Reshaping a nanobody against FliW

The surface covered on FliW, a flagellar biosynthesis protein from Arcobacteraceae, draws on strands, loops and helices and mixes nonpolar with charged side chains. All structures and outcomes here are a model's predictions, unverified by measurement.

The target, possibly one domain of the protein: MYDVKVPILGFDKIKNMNIKKLDNDFSILEIDSEDGTNMHLLSSNSIKSFDIDINEDFLKKMSIDEDTKISFYFSIVINNPISNSVVNLTAPIVVNEDKKLLGQYVIKDSNCLFTTMAELNT

The starting binder, a 113-residue nanobody: QVQLQESGGGLVQPGGSLRLSCAASGTDGINARLGWYRQAPGKERELVASINLLGRENYAESVEGRFTISRDNVKNTLYLQMNSLKPEDTAMYYCRDFSGGSWGQGTQVTVSS

Here is the predicted structure of the unmutated complex.
């Protein structure tokens, strides 16, 4: 169970969530266990061109220092056909694995870039 | 909610081949990771193979090189090609959706001379 330190967009009232790992590429963010609200996550390690600068205020809220084990994820909307699935690169989900904290980091002045699975590895 | 239906099981001689199919349906119909499990009489259900949306495959050591998992994302169907079958492969084979944890009803594979 993870404590939400910076709200997930659209779920501001939910203070605890869980992450179910499916494999090295995909996980499930279990947002509300009572109504079964879930979101698919793609690990940032599944894309090679991802780089992010996180500001100090976010790092402090998330209790992140240079020795902290952290993970990055992107939300993905899975479509049919699968090549039309859409990945949100503008607001990664950041996880402090040591302290079981999570938060969403909105990249300032991003192009609001959503990319399809077909384009993701170019 | 995903519904899973397996087919393609049967009786085959050692060294033979079978191809299992699993049709996935439901409101979502599409899952990040799908796989095949099997359960022999008196044994626990074990993972045989799985495949994710990126096409990355995982196999149990006992079947690697003999079995091939694949998925058709247009038909929303999961396959297991089983070659060089052995009596030890005799089991009920189940399709699983890892996202929701759903199981199919199973299809029997029997390898006997």
């Amino acid at each position: 169970m993870y404590d939400v330190k910076v709200p997930i967009l659209g779920f501001d009232k939910i203070k605890n969530m869980n992450i179910k790992k499916l494999d090295n590429d995909f996980s499930i963010l279990e947002i509300d266990s009572e109504d079964g609200t879930n979101m698919h996550l793609l690990s940032s390690n599944s894309i090679k061109s991802f780089d992010i600068d996180i500001n100090e205020d976010f790092l402090k809220k998330m209790s992140i220092d240079e020795d902290t084990k952290i993970s990055f994820y992107f939300s993905i909307v899975i479509n049919n056909p699968i090549s039309n699935s859409v990945v949100n690169l503008t607001a990664p989900i950041v996880v402090n694995e040591d302290k079981k904290l999570l938060g969403q980091y909105v990249i300032k002045d991003s192009n609001c870039l959503f990319t399809t699975m077909a384009e993701l590895n170019t | 909610q995903v519904q899973l239906q397996e087919s393609g099981g049967g009786l085959v001689q050692p060294g033979g081949s079978l191809r299992l199919s699993c049709a996935a349906s439901g409101t979502d119909g599409i899952n990040a990771r799908l796989g095949w499990y099997r359960q022999a009489p008196g044994k626990e259900r074990e993972l045989v193979a799985s495949i994710n949306l990126l096409g990355r495959e995982n196999y149990a050591e006992s079947v690697e090189g003999r079995f091939t998992i694949s998925r058709d994302n247009v038909k929303n169907t999961l396959y297991l090609q089983m070659n060089s079958l052995k009596p030890e492969d005799t089991a009920m084979y189940y399709c699983r959706d890892f996202s929701g944890g759903s199981w199919g009803q199973g299809t029997q594979v029997t390898v006997s001379s």

Numbering is sequential along each chain and follows no antibody scheme. Each variant is built on and compared with the incumbent, the best design so far. Replacements are always in the binder.

1. What is the expected binding outcome of Ser99Glu? Probably little change. In CDR3, Ser99 hydrogen-bonds to the target's His40. Glutamate keeps that link, leans against Ile28 and His40, and adds a backbone hydrogen bond to Lys20. These extra contacts bring no clear benefit, and serine stays.

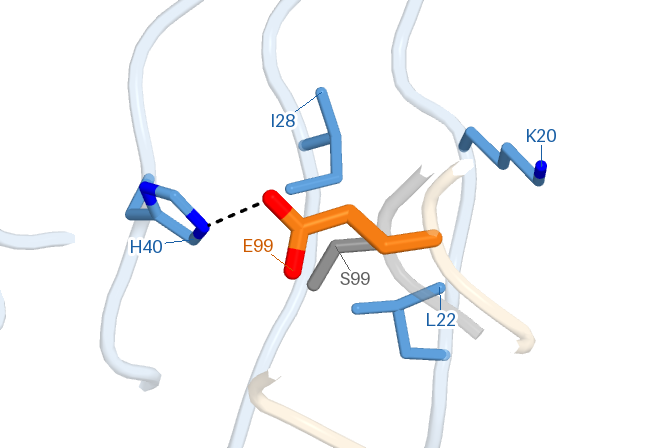
Ser99Glu near the target's Lys20, Ile28 and His40, with the old side chain gray, the new one orange and target residues blue. Dashes in these pictures mark polar contacts in a single prediction; some don't hold up in repeat predictions, and the text doesn't count them.

2. Would Asn52Tyr + Leu53Val + Ser99Phe make predicted binding worse or better? Much worse. In the incumbent's CDR2, Asn52 hydrogen-bonds to the target's Asp23 and Asp25, while Leu53 rests against Phe26, Ile78 and Ile82. The variant cannot be placed reliably, so its new contacts are unknown, and no single replacement can be blamed.

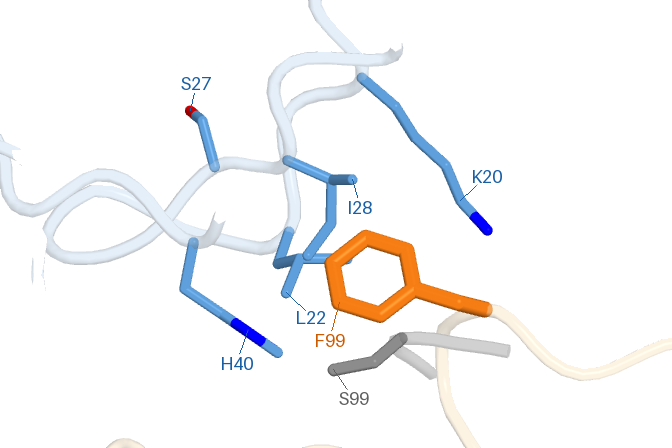
Ser99Phe near the target's Lys20, Ile28 and His40, overlaid on the earlier pose.

3. Could Arg33Val weaken the interaction? Unlikely; it is predicted to strengthen it. In CDR1, Arg33 forms a salt bridge with the target's Asp23. Valine gives that up but touches Leu22 and Phe26 as well as Asp23. This nonpolar contact seems to outweigh both the salt bridge and a lost backbone hydrogen bond from the binder's Phe98 to Lys20. The variant becomes the incumbent.

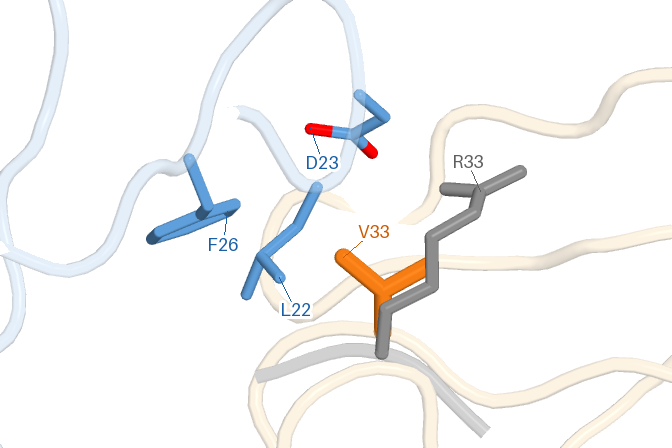
Arg33Val with the target's Leu22, Asp23 and Phe26.

4. What is Val33Asp expected to do to binding? Probably diminish it. Aspartate trades valine's nonpolar contacts for a negative charge close to the target's Asp23, and repulsion is a plausible cause. The binder's Ile30 also loses touch with Asn80, and its Leu53 with Ile78. New hydrogen bonds from framework Asn73 and Asn76 to the target's Asn80 and Ile82 region do not compensate, so valine stays.

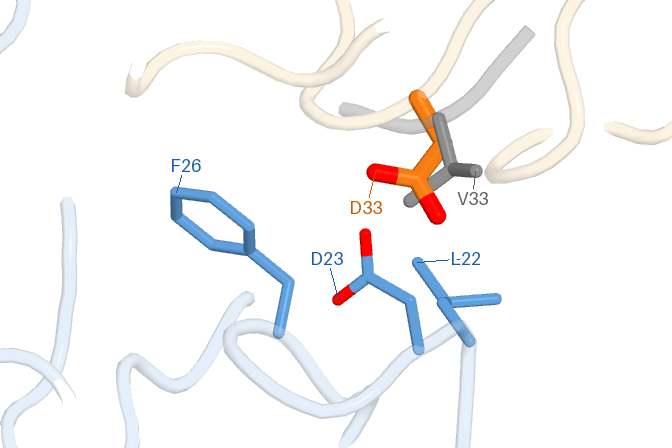
Val33Asp with the target's Leu22, Asp23 and Phe26.

5. Hypothetically, would Ile30Trp + Asn52His + Leu53Phe make binding worse or better? Far worse, the model predicts. Ile30, in CDR1, lies against the target's Ile78, Asn80 and Ile82, sharing both isoleucines with the binder's Leu53. Three larger rings might crowd the interface, but no dependable arrangement emerges to show this.

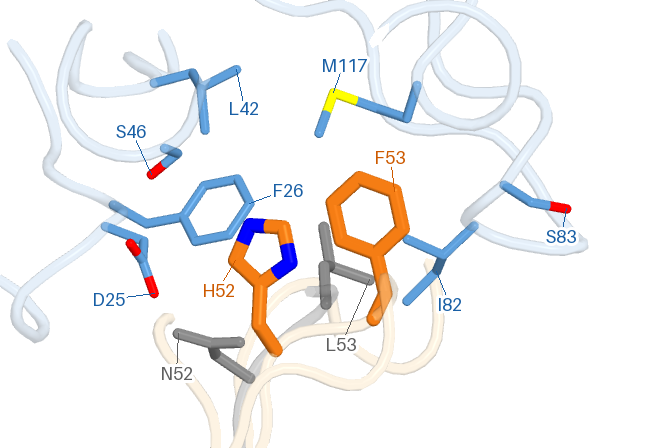
Leu53Phe + Asn52His near the target's Asp25, Phe26 and Ile82.

6. Could Ile30Leu + Leu53Tyr + Leu54His weaken the interaction? Yes, a large loss is predicted. In CDR2, Leu54 contacts the target's Asp25, Phe26, Met117 and Thr122. Polar rings may suit this largely nonpolar area less well than the two leucines, although the variant's position is too uncertain to tell.

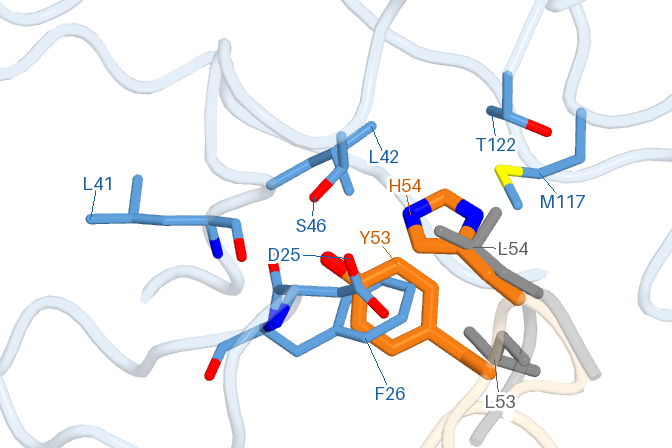
Leu53Tyr + Leu54His near the target's Asp25, Phe26 and Met117, overlaid on the earlier pose.

7. What is the expected effect of Ile30Pro on binding? Probably next to none. Proline meets the same target residues as isoleucine, Ile78, Asn80 and Ile82, and the binder's Ser99 gains a backbone hydrogen bond to Lys20. A compact nonpolar ring apparently serves about as well here, and the incumbent stands.

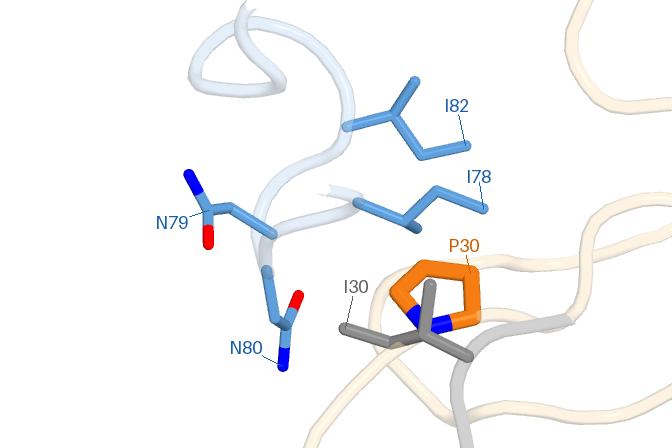
Ile30Pro with the target's Ile78, Asn80 and Ile82.

8. Would Ala32Tyr + Leu53Asn + Arg56Asp leave modelled binding worse or better? Much worse, with no trustworthy placement. In the incumbent, Ala32 of CDR1 touches the target's Phe26, and Arg56 of CDR2 forms a salt bridge with Asp25. Reversing that charge could cause repulsion, but the bulk at 32 or the polar group at 53 could also be responsible.

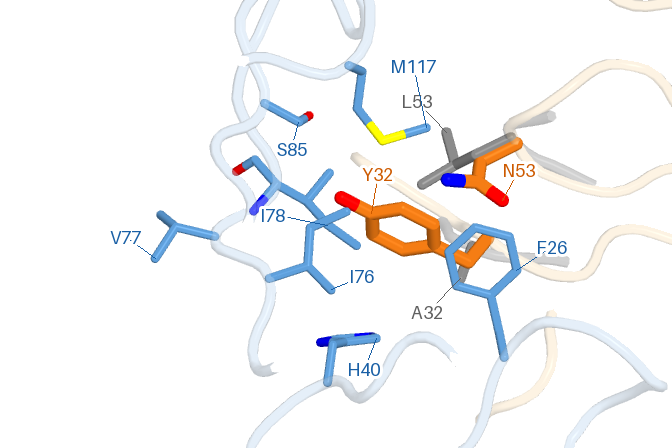
Ala32Tyr + Leu53Asn near the target's Phe26, His40 and Ile78, overlaid on the earlier pose.

9. Could Leu54Ile + Arg56Glu + Phe98Ile weaken the interaction? Yes, it is predicted to weaken it greatly. Phe98, in CDR3, only grazes the target's Lys20 and Leu22, whereas Leu54 and Arg56 both engage Asp25. An acid at 56 is again a suspect, though it is not tested alone and the model settles on no clear complex.

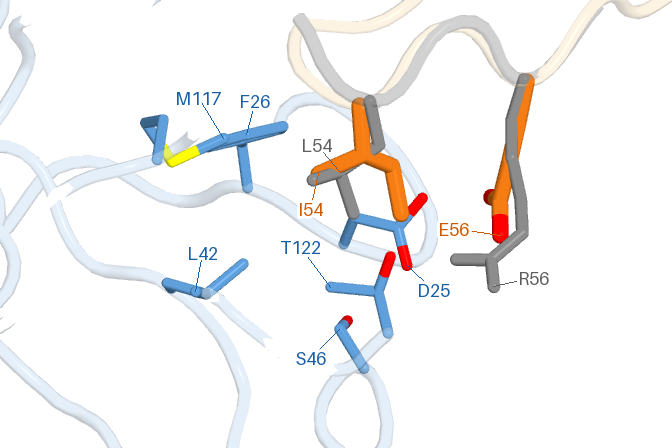
Leu54Ile + Arg56Glu near the target's Asp25, Phe26 and Met117, overlaid on the earlier pose.

10. What binding outcome is expected from Asn52Ser + Leu53Phe + Phe98Tyr? Probably a steep decline. Serine can donate a hydrogen bond but may be too short to link the target's Asp23 and Asp25 as asparagine does. Without a credible pose, its effect cannot be separated from those of the two aromatic replacements.

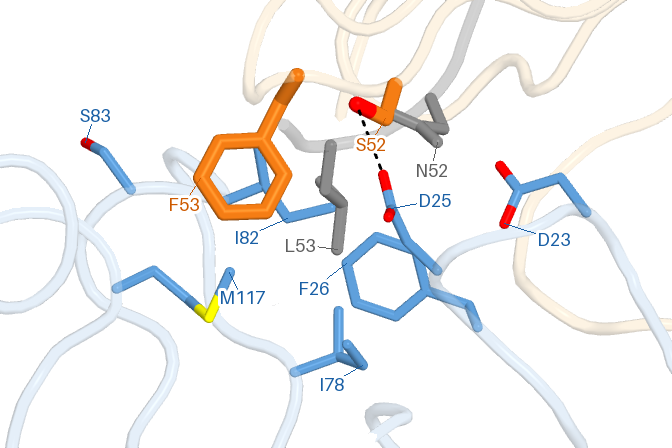
Leu53Phe + Asn52Ser near the target's Asp23, Asp25, Phe26 and Ile78.

11. Would Ile30Val + Asn52Asp + Arg56Leu be worse or better for binding? Far worse in the prediction, which leaves the variant's position unresolved. It removes the positive partner of the target's Asp25 and puts an acid where Asn52 meets two aspartates. Charge mismatch is a reasonable but unproven explanation.

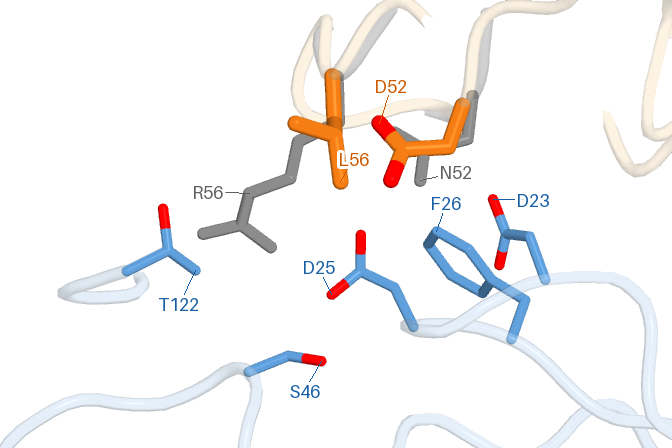
Asn52Asp + Arg56Leu near the target's Asp23, Asp25 and Phe26, overlaid on the earlier pose.

12. Could Asn52Leu weaken the interaction? Yes, the predicted loss is large, and no convincing complex remains. Leucine is close to asparagine in size, but its side chain cannot hydrogen-bond to the target's Asp23 and Asp25. Since nothing else changes, this is the clearest sign that the amide matters.

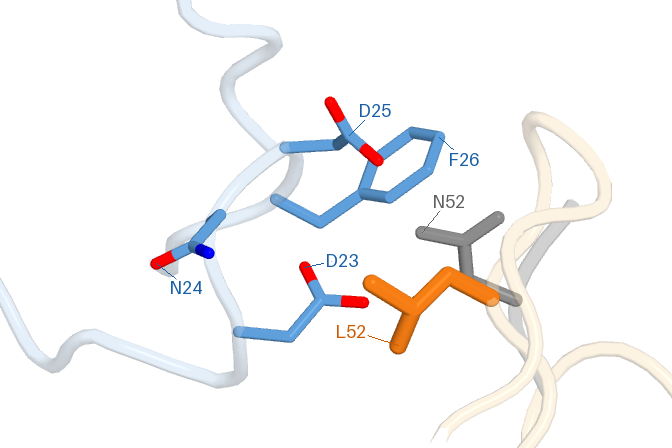
Asn52Leu near the target's Asp23, Asp25 and Phe26, overlaid on the earlier pose.

13. What is the expected binding outcome of Leu53Phe + Leu54Arg + Arg56Lys? Probably much diminished binding. Lysine preserves the positive charge at 56, but both leucines that lie against the target's Phe26 are gone. Extra positive charge near Asp25 is apparently not enough, and the uncertain placement reveals nothing more.

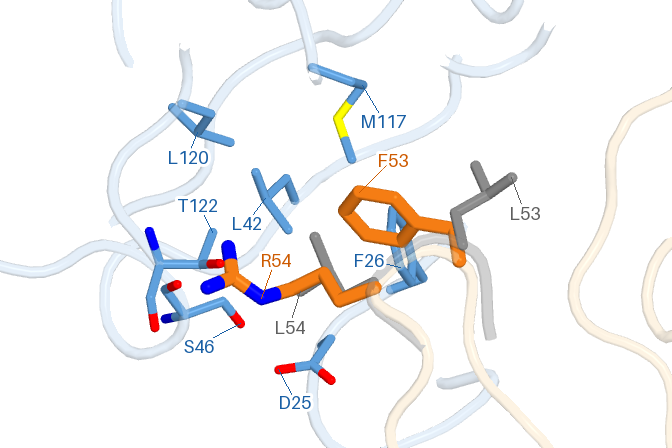
Leu54Arg + Leu53Phe near the target's Asp25, Phe26 and Met117, overlaid on the earlier pose.

14. Would Leu53Ile + Leu54Tyr + Ser99Asp make computed binding worse or better? Much worse. The incumbent's Ser99 only brushes the target's Lys20, Leu22, Ile28 and His40, and glutamate was tolerated there in the starting design. Suspicion therefore leans toward the altered shapes beside Phe26, though there is no reliable structure to check.

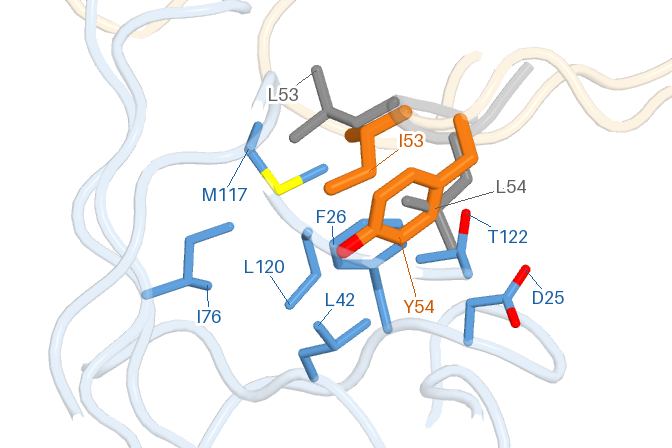
Leu54Tyr + Leu53Ile near the target's Asp25, Phe26 and Met117, overlaid on the earlier pose.

15. Could Ile30Thr + Val33Leu + Asn52Phe weaken the interaction? Yes, severely, according to the model, which cannot position this variant with confidence. Like leucine, phenylalanine at 52 offers the target's aspartates no side-chain hydrogen bond. That may be explanation enough, so little is learned about 30 or 33.

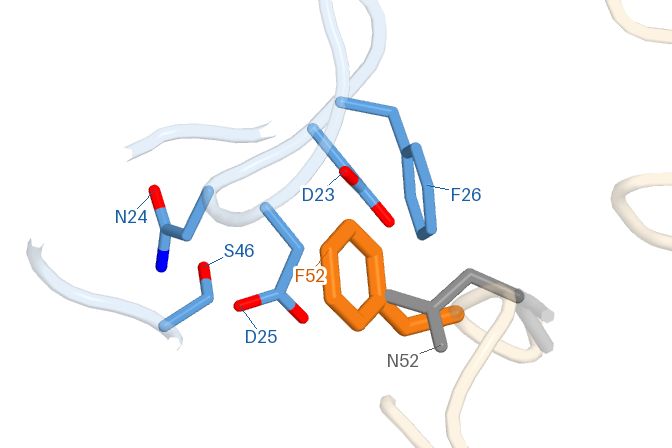
Asn52Phe near the target's Asp23, Asp25 and Phe26, overlaid on the earlier pose.

16. What is expected of binding with Ile30Pro + Ala32Leu + Gly101Asp? Probably an improvement. Where Ala32 touched only the target's Phe26, leucine also reaches Leu22, His40 and Ile78. Pro30 keeps Ile78 and exchanges Asn80 and Ile82 for His40. In CDR3, Gly101 had no lasting contact, but aspartate forms a salt bridge with Lys20, to which the binder's Phe98 and Ser99 gain backbone hydrogen bonds. The binder's Leu54 loses Thr122, and its Asn73 loses Ile82. Proline alone made little difference, which suggests a role for the other two replacements, but neither is isolated. All three are kept.

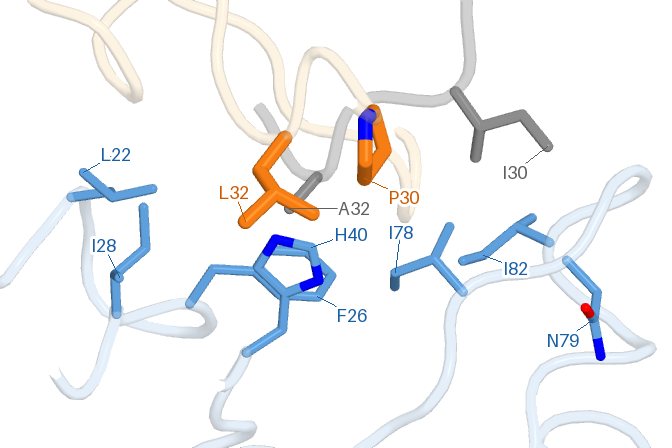
Ala32Leu + Ile30Pro with the target's Leu22, Phe26, His40 and Ile78.

The best design overall carries Ile30Pro + Ala32Leu + Arg33Val + Gly101Asp. It is predicted to bind far better than the starting design, with moderate confidence in the modelled interface.

Its sequence: QVQLQESGGGLVQPGGSLRLSCAASGTDGPNLVLGWYRQAPGKERELVASINLLGRENYAESVEGRFTISRDNVKNTLYLQMNSLKPEDTAMYYCRDFSGDSWGQGTQVTVSS

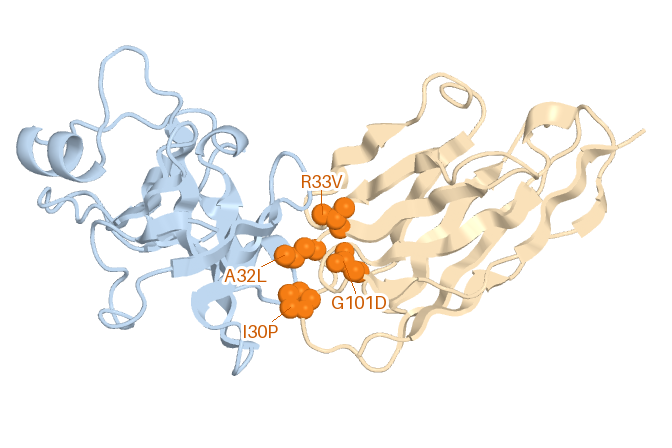
The final complex, with the target pale blue, the binder pale orange and side chains that differ from the start as orange spheres.

On this target, the predictions favor nonpolar side chains over Leu22, Phe26, Ile78 and Ile82, supplied by the binder's Pro30, Leu32, Val33, Leu53 and Leu54. Around that core they favor polar partners: an amide at binder position 52 for the target's Asp23 and Asp25, arginine at 56 for Asp25, and an acid at 101 with backbone bonds from 98 and 99 for Lys20. The firmest evidence, from single replacements, supports Val33 and Asn52. Position 30 accepts isoleucine or proline, and 99 serine or glutamate.

The predictions argue against an acid at 33 and against losing the hydrogen-bonding amide at 52. They also suggest leaving Leu53, Leu54 and Arg56 alone, since every variant that alters them fares far worse, although none of these positions is changed by itself.